# Nanobody variants against a carrier domain-containing protein

Target, carrier domain-containing protein: MGLDTVELVICIEKEFAIHIADQDAAQIFTVGQLCAYIELCQFTAHGFAVASQDSIYRRVVQILVGEFGIPAKKINRSARFIDDLGLD

Starting nanobody (both chains numbered sequentially): QVQLQESGGGLVQPGGSLRLSCTASESITIIVTMGWYRQISGKERELVARIITIDDRTDYSDSVKGRFTITRDNTKNTVYLQMNSLKRGDTAVYYCNARGIVGYGAANIWGQGTQVTVSS

Computed backbone of the complex, before any changes:
Amino acid sequence: MGLDTVELVICIEKEFAIHIADQDAAQIFTVGQLCAYIELCQFTAHGFAVASQDSIYRRVVQILVGEFGIPAKKINRSARFIDDLGLD
Amino acid sequence: QVQLQESGGGLVQPGGSLRLSCTASESITIIVTMGWYRQISGKERELVARIITIDDRTDYSDSVKGRFTITRDNTKNTVYLQMNSLKRGDTAVYYCNARGIVGYGAANIWGQGTQVTVSS
């Protein structure tokens, strides 16, 4: 796991106030999977989704664009962090 | 195809025991919760027991506490519901439920249901 992916996990944990277990992080390869995991963590804590799916996606995109300099046009739910978005 | 494979239901006398099992397909790449709901005829589906996988916390309905036990086999994506001291009021269709990731999205997945009948 490279420095970019560790930094992404930290950014996401802070932004959404969640913990991403290491074993789960190792199985999250795409933007959509990350968004899904965040939604599921909110269900576990509250019994319902606090933020909408689109709100979660938009906030994740903002992190990828803002913190990692990834062009927004490259980002979609099927985009892989390493292979498609170039994170290390 | 089948995302949750259930087994273990049937007919049992009051005071008897049954063990349900449910195995999640590998197509569910991360499971966050897994457990059982039931639908008693004429009533809405209700929680019976569930495991939250990140911390192995369990939730039980009050009606089954002390009689039912949910356990998980981490190596097999399988949960078991041990049902002891069964009562006629436990007669229901029992549905396995999992919340997890399928493809690129969150999914709330249900089994086809397993009939449990408690009758003398």

All structures and binding effects described here were computed; none were measured.

## 1. R99I, G105N

The short version for R99I with G105N: far worse predicted binding. In the binder's CDR3, R99 had rested against target F43, while G105 had grazed target A36. The variant had no reliable modelled placement, leaving each swap's role unclear. The starting design remained the running best.

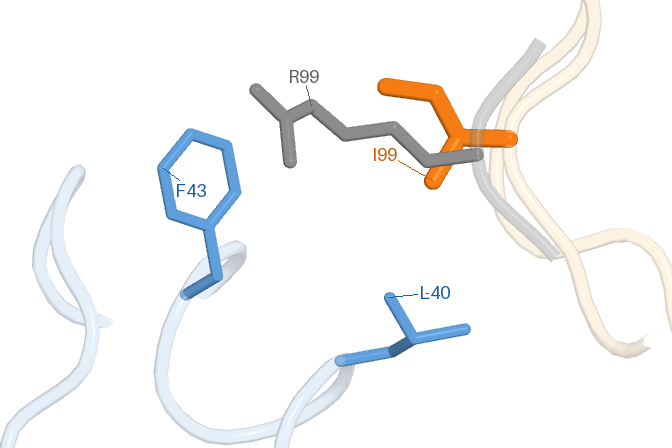
R99I near target L40 and F43, with the old side chain gray, the new one orange and target residues blue. Dashes in these pictures mark polar contacts in a single prediction; the description keeps to bonds found in a majority of the models.

## 2. I54S, I101V

With I54S and I101V, the complex was predicted to be more tightly bound. In CDR2, position 54 traded glancing contact with target H19 and Y37 for a brush with A21. In CDR3, the shorter valine still met target Q33 and A36 but no longer Y37. These contacts did not explain the gain. Both swaps entered the running best.

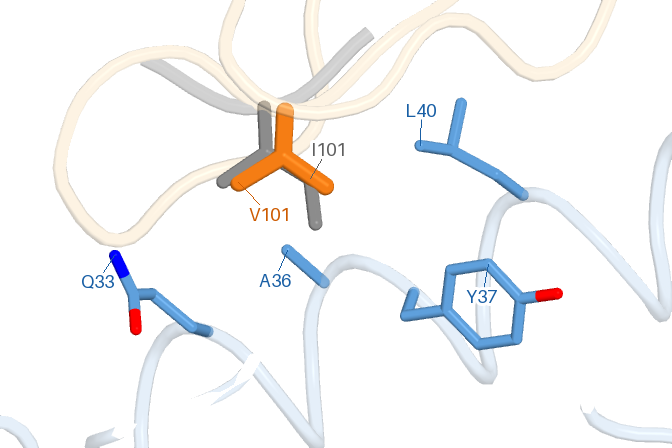
I101V beside target Q33, A36, Y37 and L40.

## 3. I30S, R50H, T53S, R99M

Together, I30S, R50H, T53S and R99M were expected to leave the binder holding the target far less tightly. CDR1's I30 had nestled against target D24, Q27, I28 and Y37, and R99 against F43; positions 50 and 53 had made little or no contact. No dependable complex emerged. Shrinking I30 to a polar serine was one plausible cause.

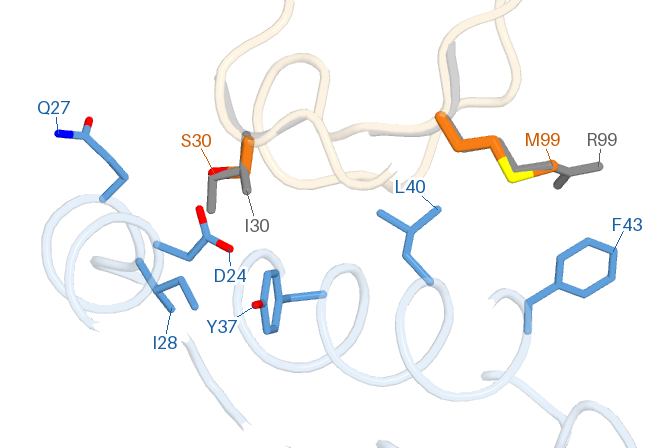
I30S and R99M overlaid on the earlier pose, with target D24, Q27, I28, Y37, L40 and F43.

## 4. Y104N

Once Y104N was adopted, the binder was predicted to bind more tightly. The CDR3 tyrosine had lain against target T30, G32 and S78. Asparagine kept the G32 contact and hydrogen-bonded to T30, suggesting that a compact amide suited this polar patch. The swap was carried forward.

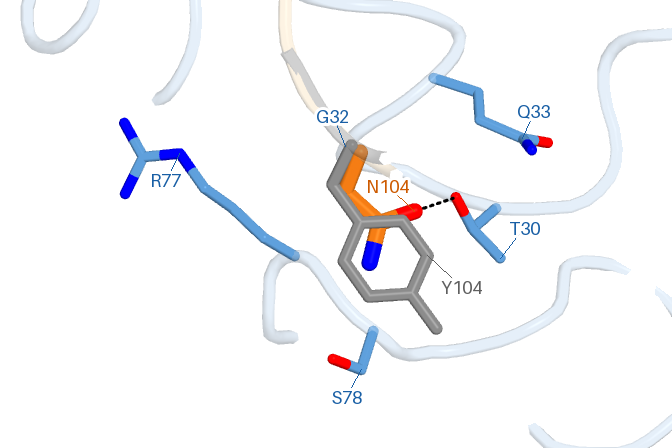
Y104N among target T30, G32, Q33, R77 and S78.

## 5. I31P, T53M, D56G, G105Y

The short version for I31P, T53M, D56G and G105Y: better predicted binding. Positions 31 and 56 still made no lasting contact, and M53 only brushed target Q23. Y105 reached target R77, where an aromatic ring could offer the arginine a flat surface. Binder N104 also gained a hydrogen bond to target S78, and binder A106 met target E39. No swap could be credited alone; all four joined the running best.

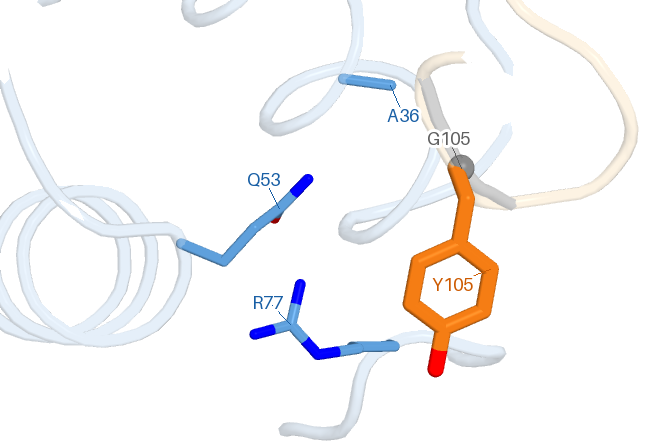
G105Y with target A36, Q53 and R77.

## 6. T29S

With T29S, the modelled complex seemed about as tightly bound. Both residues skimmed target Q27 and Q33 from CDR1, so threonine's methyl group apparently added little. The running best kept T29.

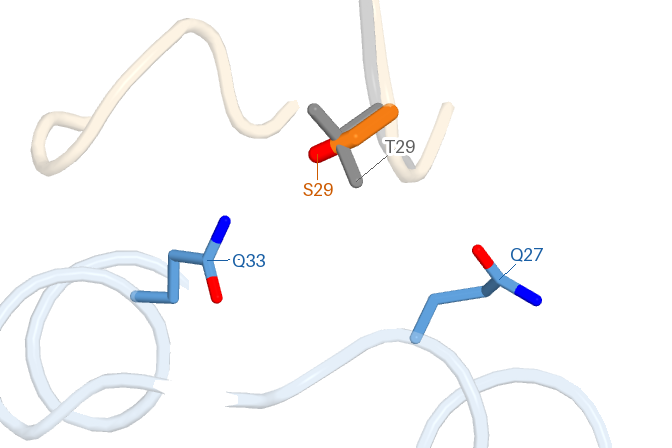
T29S next to target Q27 and Q33.

## 7. R99L, N104T

R99L with N104T was predicted to leave the binder gripping the target less tightly. Leucine still lay against target F43. Threonine retained target G32 but lost the R77 contact and the hydrogen bonds to T30 and S78, while binder A106 left target E39. Threonine's shorter reach may have mattered, although losing the arginine could also have contributed. Neither swap was kept.

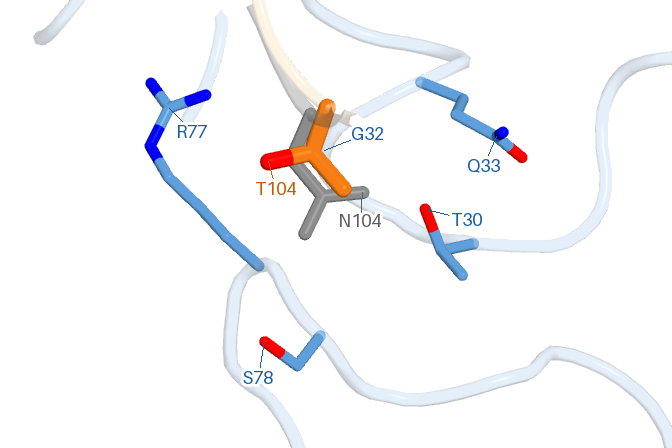
N104T facing target T30, G32, Q33, R77 and S78.

## 8. N104Y

Once N104Y restored the original tyrosine, the binder was predicted to bind about as before. The hydrogen bonds to target T30 and S78 gave way to packing against T30, G32, R77 and S78, plus a backbone hydrogen bond to R77. The R77 interactions, absent for tyrosine in the earlier background, might explain why it now matched asparagine. The running best kept N104.

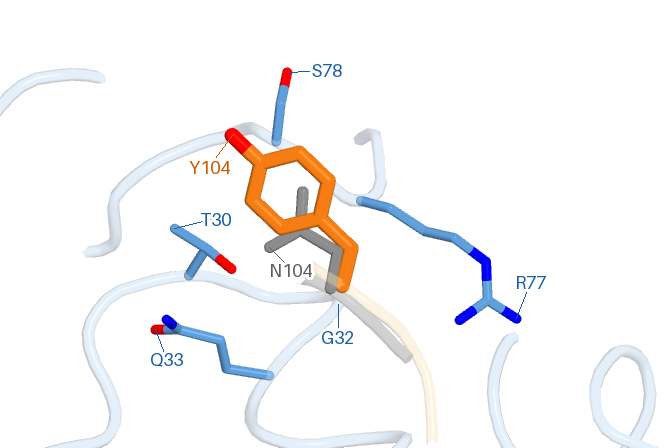
N104Y alongside target T30, G32, Q33, R77 and S78.

## 9. I30E, G100Y, N104D, Y105H

The short version for I30E, G100Y, N104D and Y105H: binding was predicted to be much weaker. The variant could not be placed with confidence. Glutamate might have been repelled by target D24, and aspartate lacked the hydrogen-bond donor of N104's side chain. The set also added bulk near target L40 and replaced the tyrosine facing target R77. It was dropped.

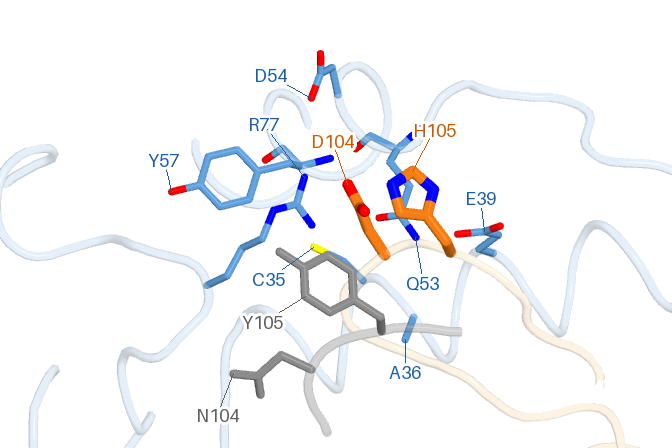
N104D and Y105H overlaid on the earlier pose, with target residues including A36, E39 and R77.

## 10. I52K, S54E, G103D, Y105H

With I52K, S54E, G103D and Y105H, the modelled complex seemed far more loosely bound. K52 still met target T44, and D103 still only skimmed Q33. E54 pressed against target A21 but brought its negative charge close to D24. H105 lost target R77, and binder N104 lost its bond to S78. Repulsion and a loosened CDR3 were both plausible causes.

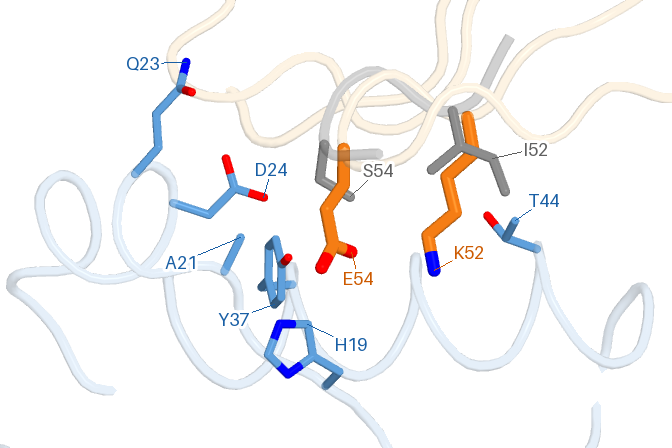
S54E and I52K with target H19, A21, Q23, D24, Y37 and T44.

## 11. I52E, N104Q, Y105I, A106F

The combination of I52E, N104Q, Y105I and A106F was expected to weaken binding greatly. No trustworthy arrangement was found. Binder A106 had sat against target A36, E39 and L40, where phenylalanine may not have fitted. The other swaps put a charge by target T44, lengthened the amide facing T30 and removed the ring facing R77, so the cause stayed open.

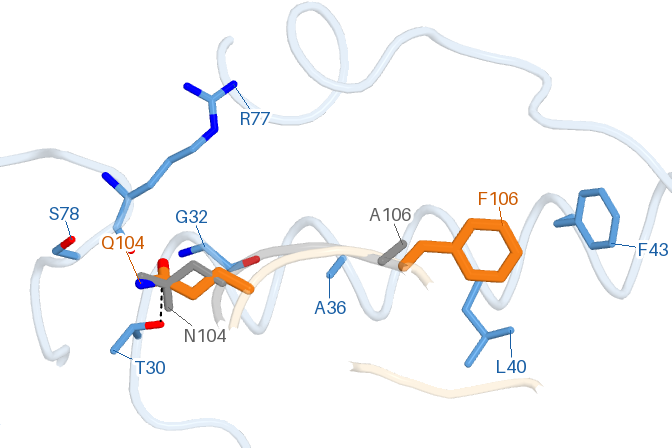
N104Q and A106F with target T30, G32, A36, L40, F43, R77 and S78.

## 12. T29D, I52T

Once T29D and I52T were introduced, the binder was predicted to bind more loosely. D29 grazed only target Q33, having lost Q27. T52 made slight contact with target T44 where isoleucine had packed, and binder A106 lost target E39. Less nonpolar surface at 52 could have contributed, as could the new charge at 29. The running best was unchanged.

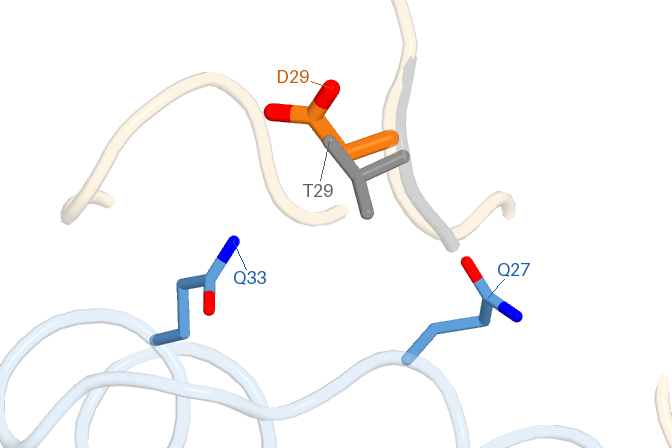
T29D near target Q27 and Q33.

## 13. I30H, I52Q, S54T, V101Y

The short version for I30H, I52Q, S54T and V101Y: far poorer computed binding. The complex had no well-defined geometry. In the running best, I30 and V101 both touched target Y37, and rings at both positions may have crowded that helix. The variant also made the side chain facing target T44 polar and added a methyl near D24. It was set aside.

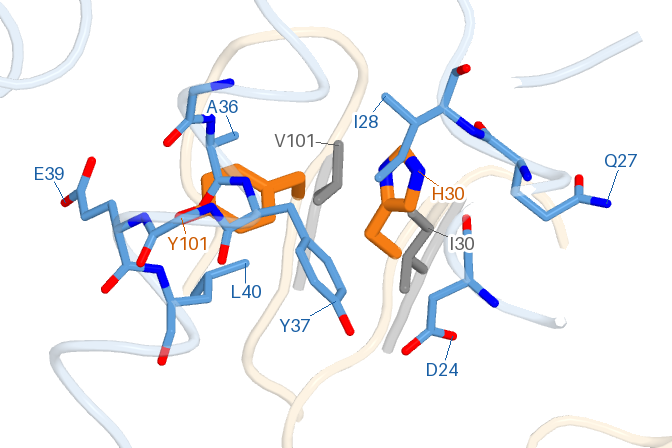
V101Y and I30H overlaid on the earlier pose, with target residues including D24, I28, A36 and Y37.

## 14. T29L, I30M, I52V, Y105W

With T29L, I30M, I52V and Y105W, the predicted complex was much more loosely bound. L29, M30 and V52 kept their predecessors' target partners, and W105 added target Q53 to R77. Binder V101, however, lost target Y37. The contacts did not account for so large a drop, and none of the swaps was retained.

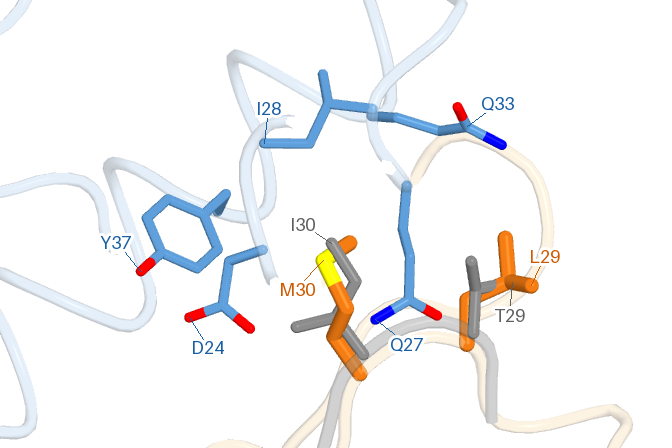
I30M and T29L with target D24, Q27, I28, Q33 and Y37.

## 15. T33A

T33A was predicted to leave the binder holding the target about as tightly. Threonine and alanine at this CDR1 position both made only marginal contact with target T44, suggesting that the hydroxyl was dispensable. The running best kept T33.

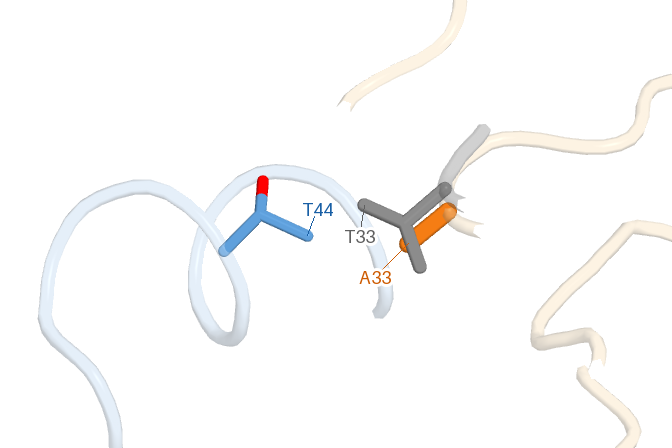
T33A beside target T44.

## 16. V32N, T33G, G100L, Y105R

Once V32N, T33G, G100L and Y105R were made, the binder was predicted to bind far more loosely. N32 kept target L40 and hydrogen-bonded to T44, but lost Y37. G33 lost its slight contact, and L100 still only grazed L40. R105 no longer met target R77, perhaps because both were positive. Binder N104 and A106 also lost target S78 and E39, respectively. The new hydrogen bond evidently did not compensate.

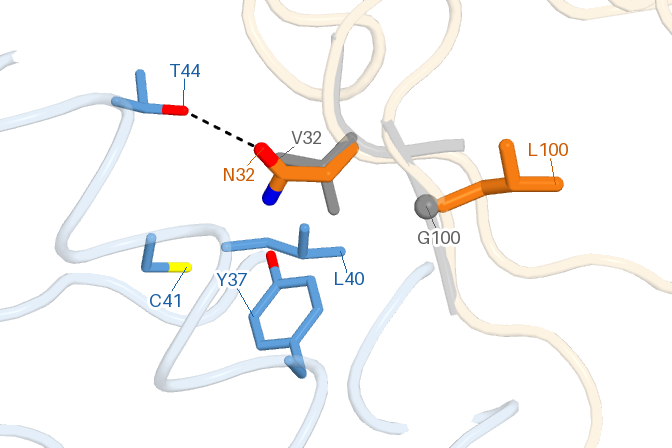
V32N and G100L with target Y37, L40, C41 and T44.

## 17. I30L, V32A, S54A, G100N

The short version for I30L, V32A, S54A and G100N: much worse predicted binding. No credible binding mode emerged. Reshaping I30 and trimming V32 may have loosened the nonpolar fit around target I28, Y37 and L40. Positions 54 and 100 had made only light contact, but their swaps could not be ruled out as causes.

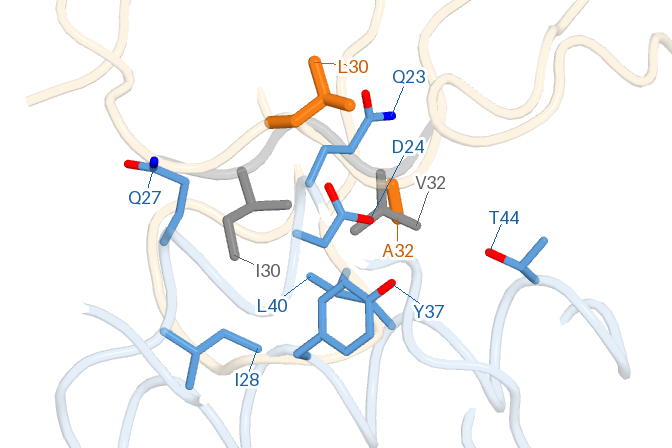
I30L and V32A overlaid on the earlier pose, with target residues including D24, I28, Y37 and L40.

## The final design and what the target wants

The best design overall was variant 5, carrying I31P, T53M, I54S, D56G, I101V, Y104N and G105Y. It had a confidently modelled interface and was predicted to bind far better than the starting nanobody.

Final sequence: QVQLQESGGGLVQPGGSLRLSCTASESITIPVTMGWYRQISGKERELVARIIMSDGRTDYSDSVKGRFTITRDNTKNTVYLQMNSLKRGDTAVYYCNARGVVGNYAANIWGQGTQVTVSS

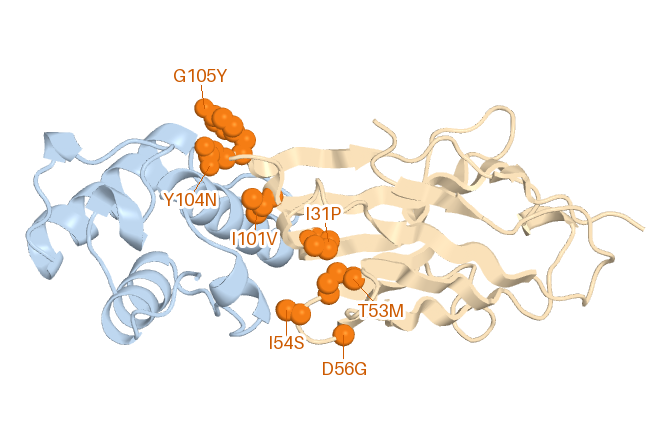
The whole final complex, with the target pale blue, the binder pale orange and side chains that differ from the start as orange spheres.

The predictions favored compact nonpolar side chains along the target's helical surface. Binder I30 covered target D24, Q27, I28 and Y37; V32 covered Y37 and L40; V101 covered Q33, A36 and Y37; and A106 sat against A36, E39 and L40. Further along, binder I52 met target T44 and R99 met F43. Every variant altering I30, I52 or R99 fared worse, though each carried other swaps too.

At the target's T30, G32, R77 and S78 patch, the predictions favored a hydrogen-bonding asparagine or a well-packed tyrosine at binder 104, with tyrosine at 105 against R77. Binder positions 29 and 33 tolerated small trims.

Judging from combined swaps only, the predictions argued against acidic residues near target D24, a positive charge facing R77, bulky rings at binder 101 or 106, and polar replacements at binder 30, 32 or 52.